The target is an oxidoreductase from leotiomyceta.

Target sequence: MASLKDKVIAVTGAAGGIGSTTAVILASRGADLSLADRDLKALDRIAAEIRTTYKRDVLTTELDVSNSEQVNEWIASTVKHFSKLSGAVNLAGIVGKEFGLKAAHEVTDGDFDLVMATNVKGIMACQRAQLRHVEDGGSIVNTASVAGKMGMPNMLAYSASKHAVIGMTRVAAIENGHRNVRVNAIAPGSIDTKMLDIARQVNLSESDKGASPINRAGKPEEVGALIAFLLSDDAGFTTGAVYTIDGGLTP

Starting minibinder sequence: EMTVAEVIAAILKLDTSPVERFMIIELLQDYDDGSDSGNGDMSEEELAERLRQMLEQFLERAERRRR

Predicted starting complex, target first:
């Protein structure tokens, strides 16, 4: 397993299904964590679990990633608390209010702006603050989507935002290779987070109607393991890459 | 008015595409990832309404495919 011993990793979206599972995995591999999300109560529960089970240090911050001043304060407080920053995972994102419903000619400016503020400006601001503070040899992982690699109907704002994440990843990777700072994106397909009795009851993850060669939804743990690899020194020659994790849906 | 579970069950009886399944899973993940305050939060009732609207679109697509 990829070691993260004594690394300090900043994580946005840390209260979410992928984010909480990822935080646990990173701690289990020896990382200390700075966890950020809008849901501070959920963050504090995850932090308590990590401190008790893995004996790692955890800082929690209530954060709206679209607020650049909050992002700057979060990273500054992370470095103040841990004396370094080794890497980051930028998982925070939203689908928007019109996701799945509006065609391209029907998208409203309000929903478009809402999605772009979180998914694009939010990652830009987080990556910017992280690049300013990350130690040489560090690693940043951004979260795109399979929707950032192809067109899908009825999700113009979401898809555009995820394409932009890939662009920002590549620019940051090129600019920071001289410091051995690596910047990569993951592009998840359908990931079954164990969050609602409703989703579990209908068992969307085991549908045989999927087109992917691995005919199921992915597990959050599978995404977390990929993230841990990309953050680790084992990924030392990997930068500017987009890692699809979708069971072969978009080969 | 159909509940979230009833709408999802109805959607699963349709011949949904991989993209349509991706849409459902992403929406459910976003709902579950929602925070406690106003920006982007969605109640279960709001989730049910969005799923009902998606079901209408999937039904219309299925009807067009039969023609």
């Amino acid at each position: 397993m990829a070691s993260l011993k004594d690394k300090v990793i900043a994580v946005t979206g840390a209260a979410g299904g992928i984010g909480s599972t990822t935080a646990v995995i990173l701690a289990s591999r020896g990382a200390d964590l700075s966890l950020a999300d809008r849901d501070l109560k959920a963050l504090d529960r995850i932090a308590a679990e990590i401190r008790t089970t893995y004996k790692r240090d955890v800082l929690t911050t209530e954060l709206d990633v679209s607020n650049s001043e909050q992002v700057n304060e979060w990273i500054a407080s992370t470095v103040k608390h841990f004396s370094k920053l080794s890497g980051a995972v930028n998982l925070a994102g939203i689908v928007g209010k019109e996701f799945g419903l509006k065609a391209a000619h029907e998208v409203t400016d309000g929903d478009f702006d809402l999605v772009m503020a979180t998914n694009v400006k939010g990652i830009m601001a987080c990556q910017r603050a992280q690049l300013r503070h990350v130690e040489d040899g560090g690693s940043i992982v951004n979260t795109a989507s399979v929707a950032g690699k192809m067109g899908m109907p009825n999700m113009l704002a979401y898809s555009a935002s995820k394409h932009a994440v890939i662009g920002m990843t590549r620019v940051a990777a090129i600019e920071n290779g001289h410091r051995n700072v690596r910047v990569n994106a993951i592009a998840p397909g359908s990931i079954d987070t164990k969050m609602l009795d409703i989703a579990r009851q209908v068992n969307l993850s085991e549908s045989d109607k999927g087109a992917s060669p691995i005919n199921r939804a992915g597990k959050p743990e599978e995404v977390g393991a990929l993230i841990a690899f990309l953050l680790s020194d084992d990924a030392g020659f990997t930068t500017g890459a987009v890692y699809t994790i979708d069971g072969g849906l978009t080969p | 008015e159909m509940t979230v579970a009833e709408v999802i069950a109805a959607i699963l009886k349709l011949d949904t595409s991989p993209v349509e399944r991706f849409m459902i899973i992403e929406l459910l993940q976003d709902y579950d990832d929602g925070s406690d305050s106003g920006n982007g939060d969605m109640s279960e009732e709001e989730l049910a309404e969005r799923l009902r609207q998606m079901l209408e679109q999937f039904l219309e697509r299925a009807e067009r495919r039969r023609r």

All the structures and changes in binding described here are computed predictions, not measurements.

What happens when the binder takes L to R at position 14 and R to D at position 50? It is predicted to bind far worse, so the starting design stays. In the binder's third helix, R50 hydrogen-bonds to the backbone of target G96, K97 and F99, whereas D50 holds no lasting contact. Position 14 has little contact to lose, so the likelier cause is the short aspartate, which cannot donate those bonds.

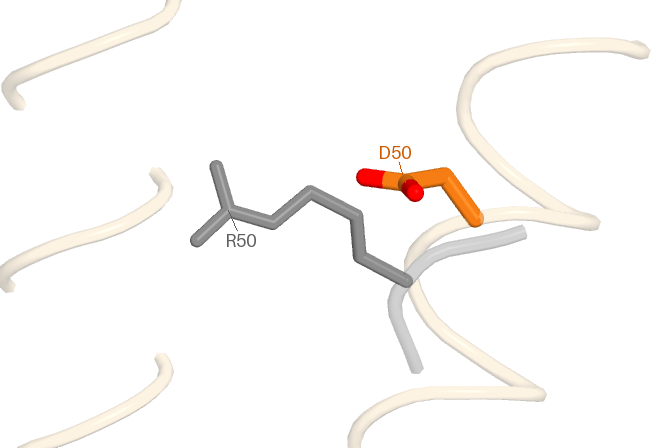
R to D at position 50, with the old binder laid onto the new pose, the old side chain gray and the new orange; target residues, blue in close-ups, are too distant to appear. Throughout, dashed lines are the polar contacts of just the one model drawn; some don't hold up in repeat predictions, and the text doesn't count them.

How about D to G at position 32 with Q to R at position 57? Predicted binding is about the same, and neither change is kept. Glycine gives up most of the second helix's contact from position 32 to target M195, while arginine preserves glutamine's hydrogen bond to the backbone of target L101.

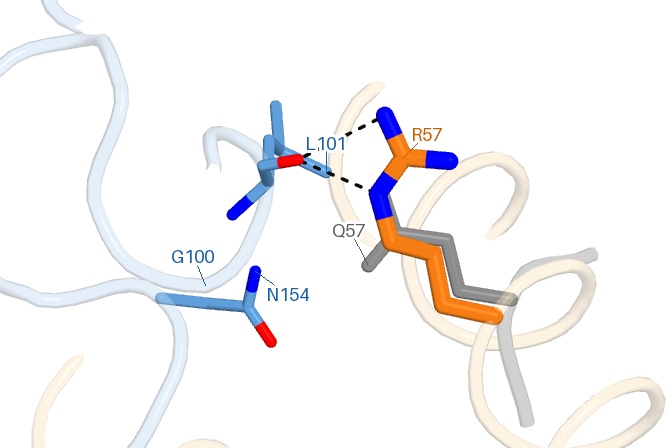
Q to R at position 57, beside target G100, L101 and N154.

What comes of I to Y at position 8, D to Y at position 15 and S to D at position 37? The set is computed to be unfavorable and is dropped. In the first helix, Y8 trades isoleucine's contact with target V202 for L196, A199 and S207. In the binder's loops, D37 reaches target K97 and Y15 finds no steady partner. Contacts with target A211 and P153 disappear elsewhere, perhaps because the bulkier ring alters how the binder sits.

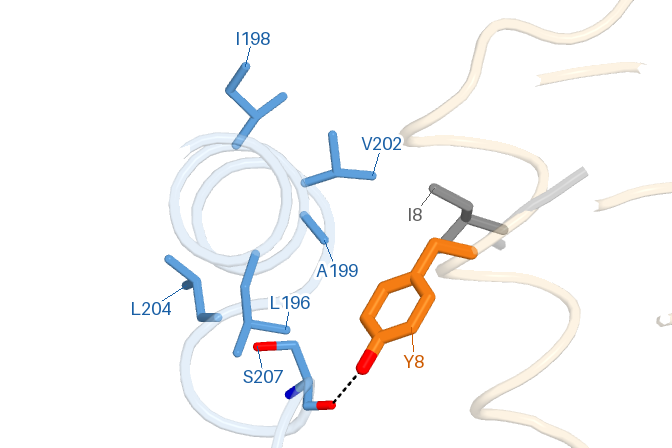
I to Y at position 8, with target L196, A199, V202 and S207.

How does the design fare with M to A at position 23, D to I at position 36 and R to Y at position 50? It is predicted to bind better and becomes the best design so far. Y50 retains hydrogen bonds to the backbone of target K97 and F99 while resting against K97, F99 and L101. The smaller A23 keeps only target F99, and I36 merely grazes target K97. Tyrosine's ring and hydroxyl plausibly suit this target loop, though the trial does not isolate them.

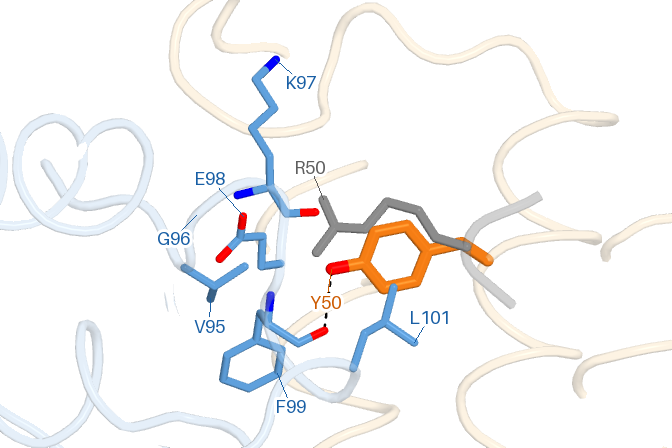
R to Y at position 50, along target V95 to F99 and L101.

What follows from A to G at position 10, F to K at position 22 and A to D at position 23? They are predicted to be severely damaging and are discarded. The binder can no longer be placed reliably, so its new contacts are unknown. Beforehand, F22 nestles among target V146, A147, M152, M155 and G189, A23 meets target F99, and A10 has no regular partner. Putting charges into such a greasy patch is probably costly.

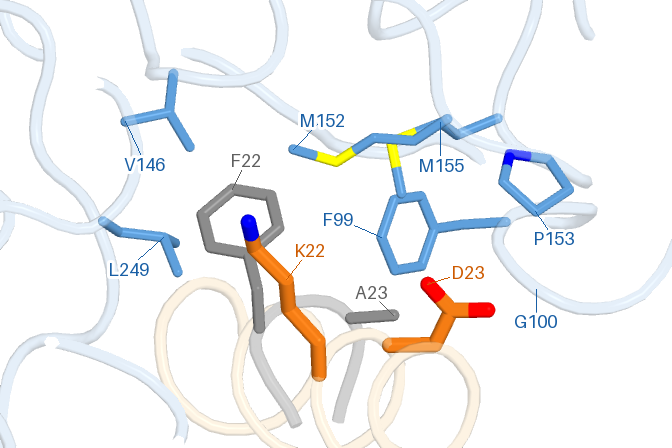
F to K at position 22 and A to D at position 23, with target F99, V146, M152 and M155.

And D to E at position 32, D to P at position 33 and E to A at position 44? This variant is predicted to bind much worse and is set aside. E32 forms a salt bridge with target K194 in place of hydrogen bonds to T193 and the K194 and M195 backbone. P33 loses aspartate's hold on target G16 and G17, and A44 loses a faint contact with target M195. The salt bridge seems a poor substitute for the aspartates' backbone bonds.

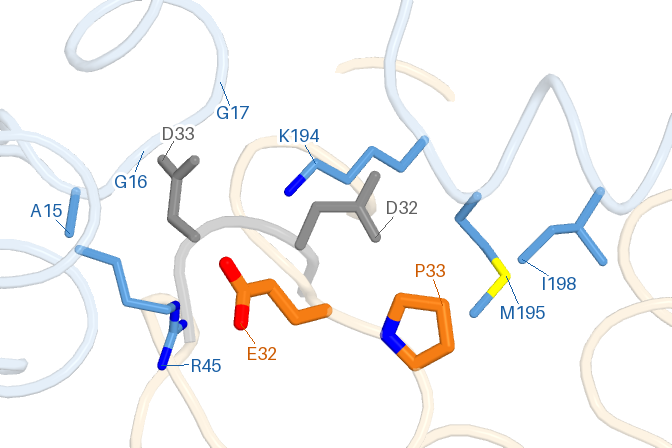
D to E at position 32 and D to P at position 33, near target G16, G17, K194 and M195.

What is the effect of S to T at position 37 with E to F at position 44? The pair is computed to be strongly unfavorable and is not kept. T37 lies against target K97 instead of hydrogen-bonding to target R38, and F44, like glutamate, only skims target M195. Binder D32 also loses its bond to target T193. These modest shifts do not clearly explain so large a drop.

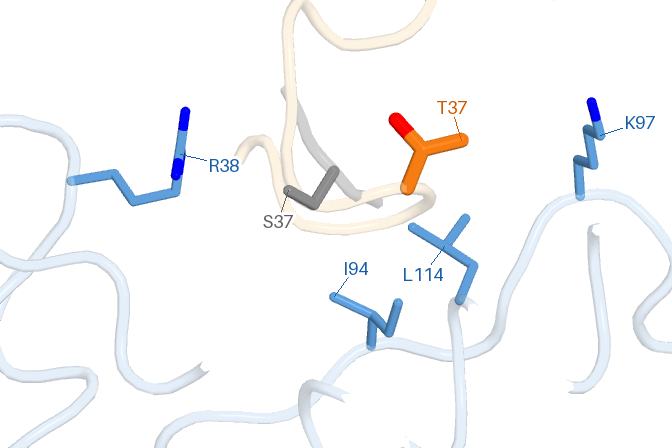
S to T at position 37, with target R38, I94, K97 and L114.

Where do I to V at position 8, M to F at position 54 and R to S at position 61 lead? Predicted binding is worse, so the best design so far stands. F54 adds target F99 to methionine's contacts, but V8 no longer reaches target M195, and S61 loses arginine's contact with target P153 and hydrogen bond to N154. The shortened side chains may cost more than the ring supplies.

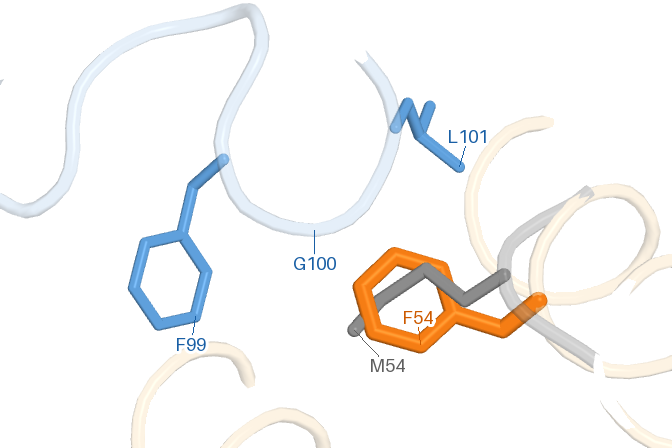
M to F at position 54, beside target F99, G100 and L101.

What about A to F at position 23 and I to Q at position 25? Together they are predicted to be highly damaging, and both are dropped. F23 spreads from target F99 onto G100, P153 and M155, while Q25 keeps isoleucine's neighbors and adds a hydrogen bond to target S190. However, binder D32 and R61 lose their bonds to target T193 and N154. Local gains may come at the expense of the wider fit.

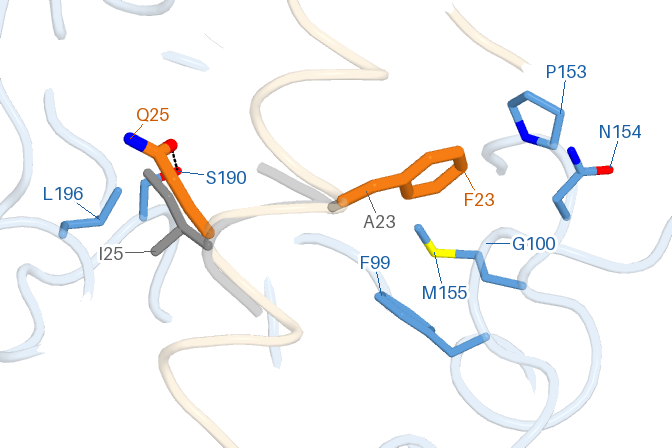
I to Q at position 25 and A to F at position 23, with target F99, P153, M155, S190 and L196.

How does the binder respond to I to V at position 36 and Q to M at position 57? The changes are predicted to be tolerated, with no real gain, and are not carried forward. V36 makes a backbone hydrogen bond with target K97, which isoleucine only brushes. M57, like glutamine, stays at the fringe of target G100, L101 and N154.

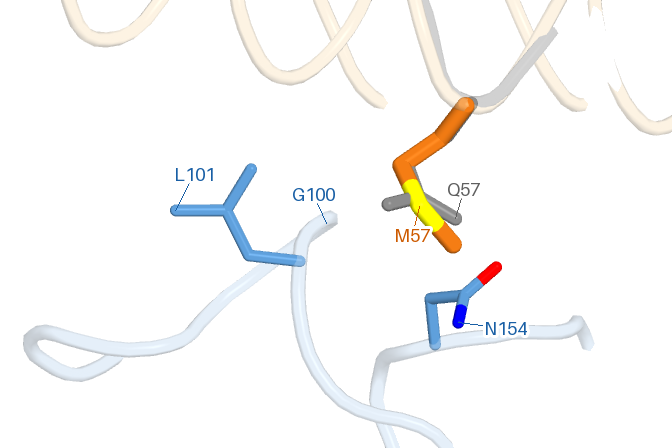
Q to M at position 57, near target G100, L101 and N154.

What do V to K at position 19 and Y to M at position 50 bring? The result is predicted to bind far worse and is rejected. K19 keeps valine's contact with target M152, adds P153 and bonds to the G151 backbone. M50 still touches target F99 and L101 but lacks tyrosine's backbone hydrogen bonds. As with aspartate at position 50, losing those bonds is a plausible cause, although the new lysine may contribute.

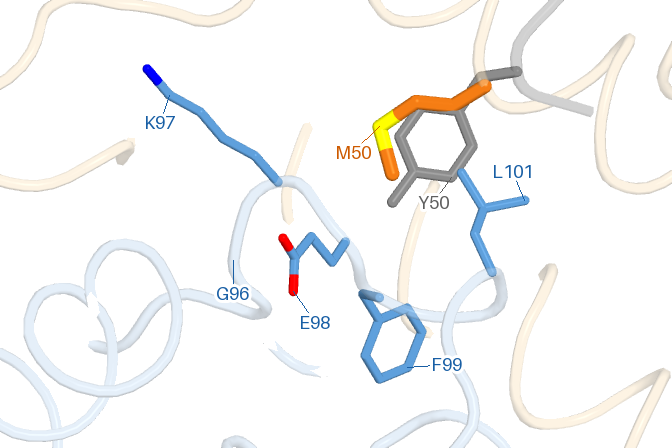
Y to M at position 50, along target G96 to F99 and L101.

What if the changes are D to A at position 30, D to P at position 41 and Q to V at position 57? They are predicted to be advantageous, and all are carried forward. A30 still touches target V95 but loses the bond to its backbone, P41 gives up a salt bridge with target K97, and V57 remains peripheral. Meanwhile binder V19, E26 and S35 settle against target P153, Y158 and I94, respectively. Closer packing may outweigh the lost polar contacts, but no single change can be credited.

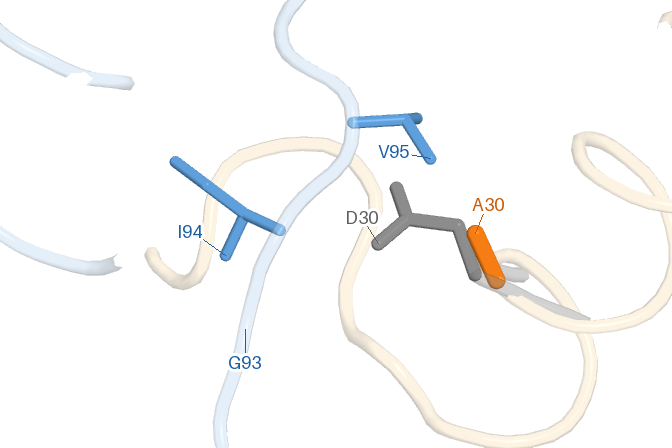
D to A at position 30, with target G93, I94 and V95.

How do A to V at position 9 and P to G at position 18 play out? The pair is computed to be favorable and joins the best design so far. Where alanine hardly reaches target V202, V9 fits against A199, V202 and N203. G18 loosens proline's contact with target A211, while binder K13 and R21 gain contacts with target E206. Valine's added nonpolar bulk may help, as may a more flexible loop at position 18.

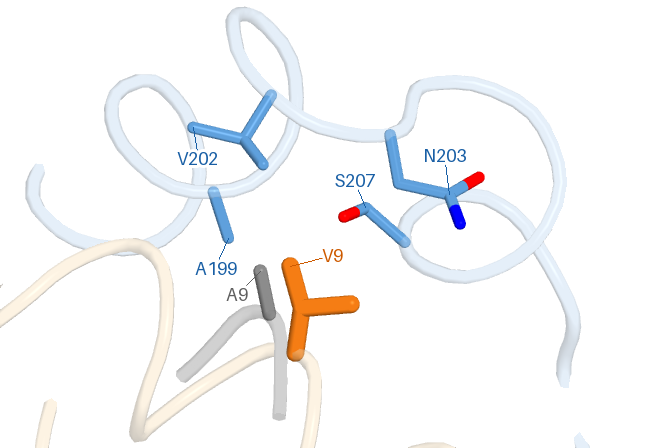
A to V at position 9, with target A199, V202, N203 and S207.

What results from I to V at position 8, E to P at position 26 and L to K at position 28? Predicted binding is much worse, with no trustworthy placement of the binder, and the changes are discarded. Before the changes, I8 touches target A199, E26 lies against target F99 and hydrogen-bonds to Y158, and L28 meets target M195 and L196. Proline probably distorts the second helix, and lysine brings charge to a nonpolar surface.

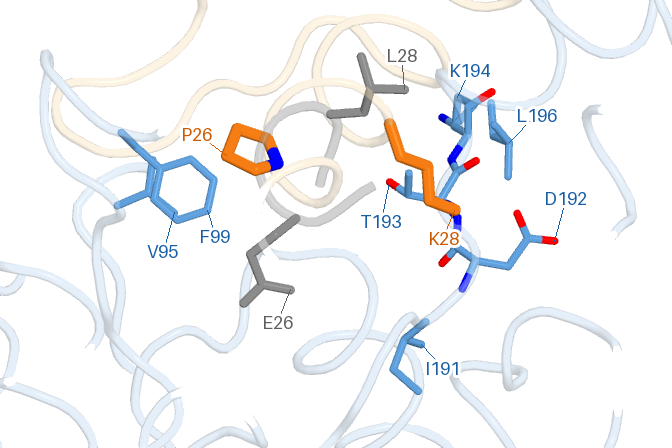
E to P at position 26 and L to K at position 28, laid onto the earlier design's pose, with target V95, F99, T193 and L196.

And what of I to L at position 8, E to P at position 26 and R to M at position 61? This trial is computed to be very unfavorable, and nothing is kept. L8 retains target A199, but P26 loses the hydrogen bond to target Y158, and M61 loses the one to target N154. Proline at position 26 is common to this trial and the previous one, which makes it a suspect without isolating it.

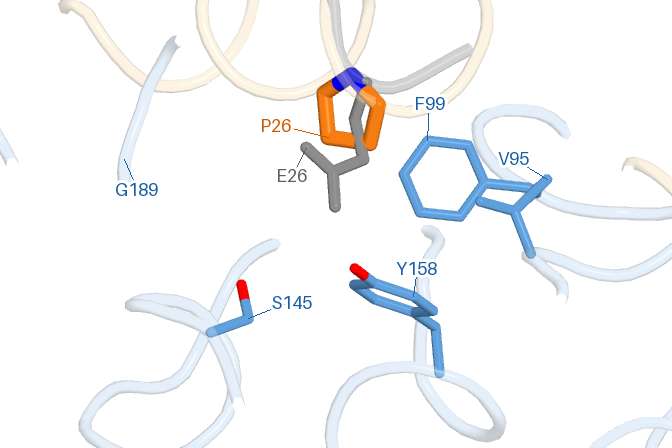
E to P at position 26, with target V95, F99, S145, Y158 and G189.

The best design overall comes from the thirteenth trial and is predicted to bind far better than the start. It carries V9, G18, A23, A30, I36, P41, Y50 and V57.

Final sequence: EMTVAEVIVAILKLDTSGVERFAIIELLQAYDDGSISGNGPMSEEELAEYLRQMLEVFLERAERRRR

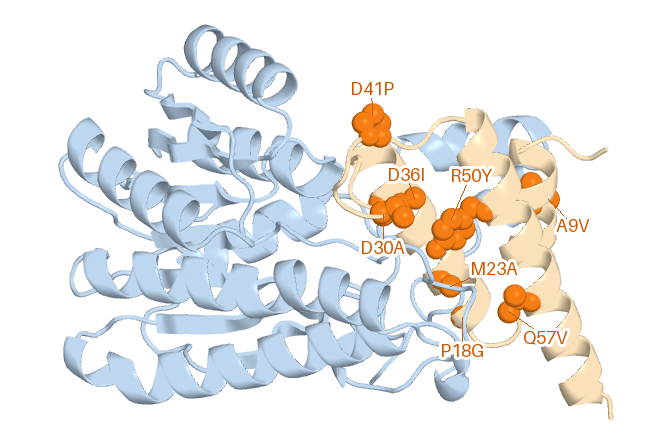
The whole final complex, with the target pale blue, the binder pale orange and side chains that differ from the start as orange spheres.

The predictions favor an intact second helix at the center of the interface. There, the binder's aromatic F22 fills the patch around target V146, M152 and M155, and nonpolar I25 and L28 cover target L196. Acidic E26 bonds to target Y158, and the short aspartates D32 and D33 reach the target backbone at K194, M195 and G17, although glycine at position 32 is tolerated in the starting design. Alanine suffices at positions 23 and 30.

On the flanks, the predictions favor branched nonpolar side chains, I8 and V9, against the target helix around A199. They also favor a residue such as tyrosine at position 50 that both covers the target loop from K97 to L101 and bonds to its backbone, and a long donor such as R61 for target N154. Position 57 accepts varied side chains.

They disfavor charges at positions 22, 23 and 28, proline at 26 or 33, a large ring at 23 paired with a polar residue at 25, and losing the hydrogen bonds from position 50. Every trial combines changes, so each of these preferences remains an inference.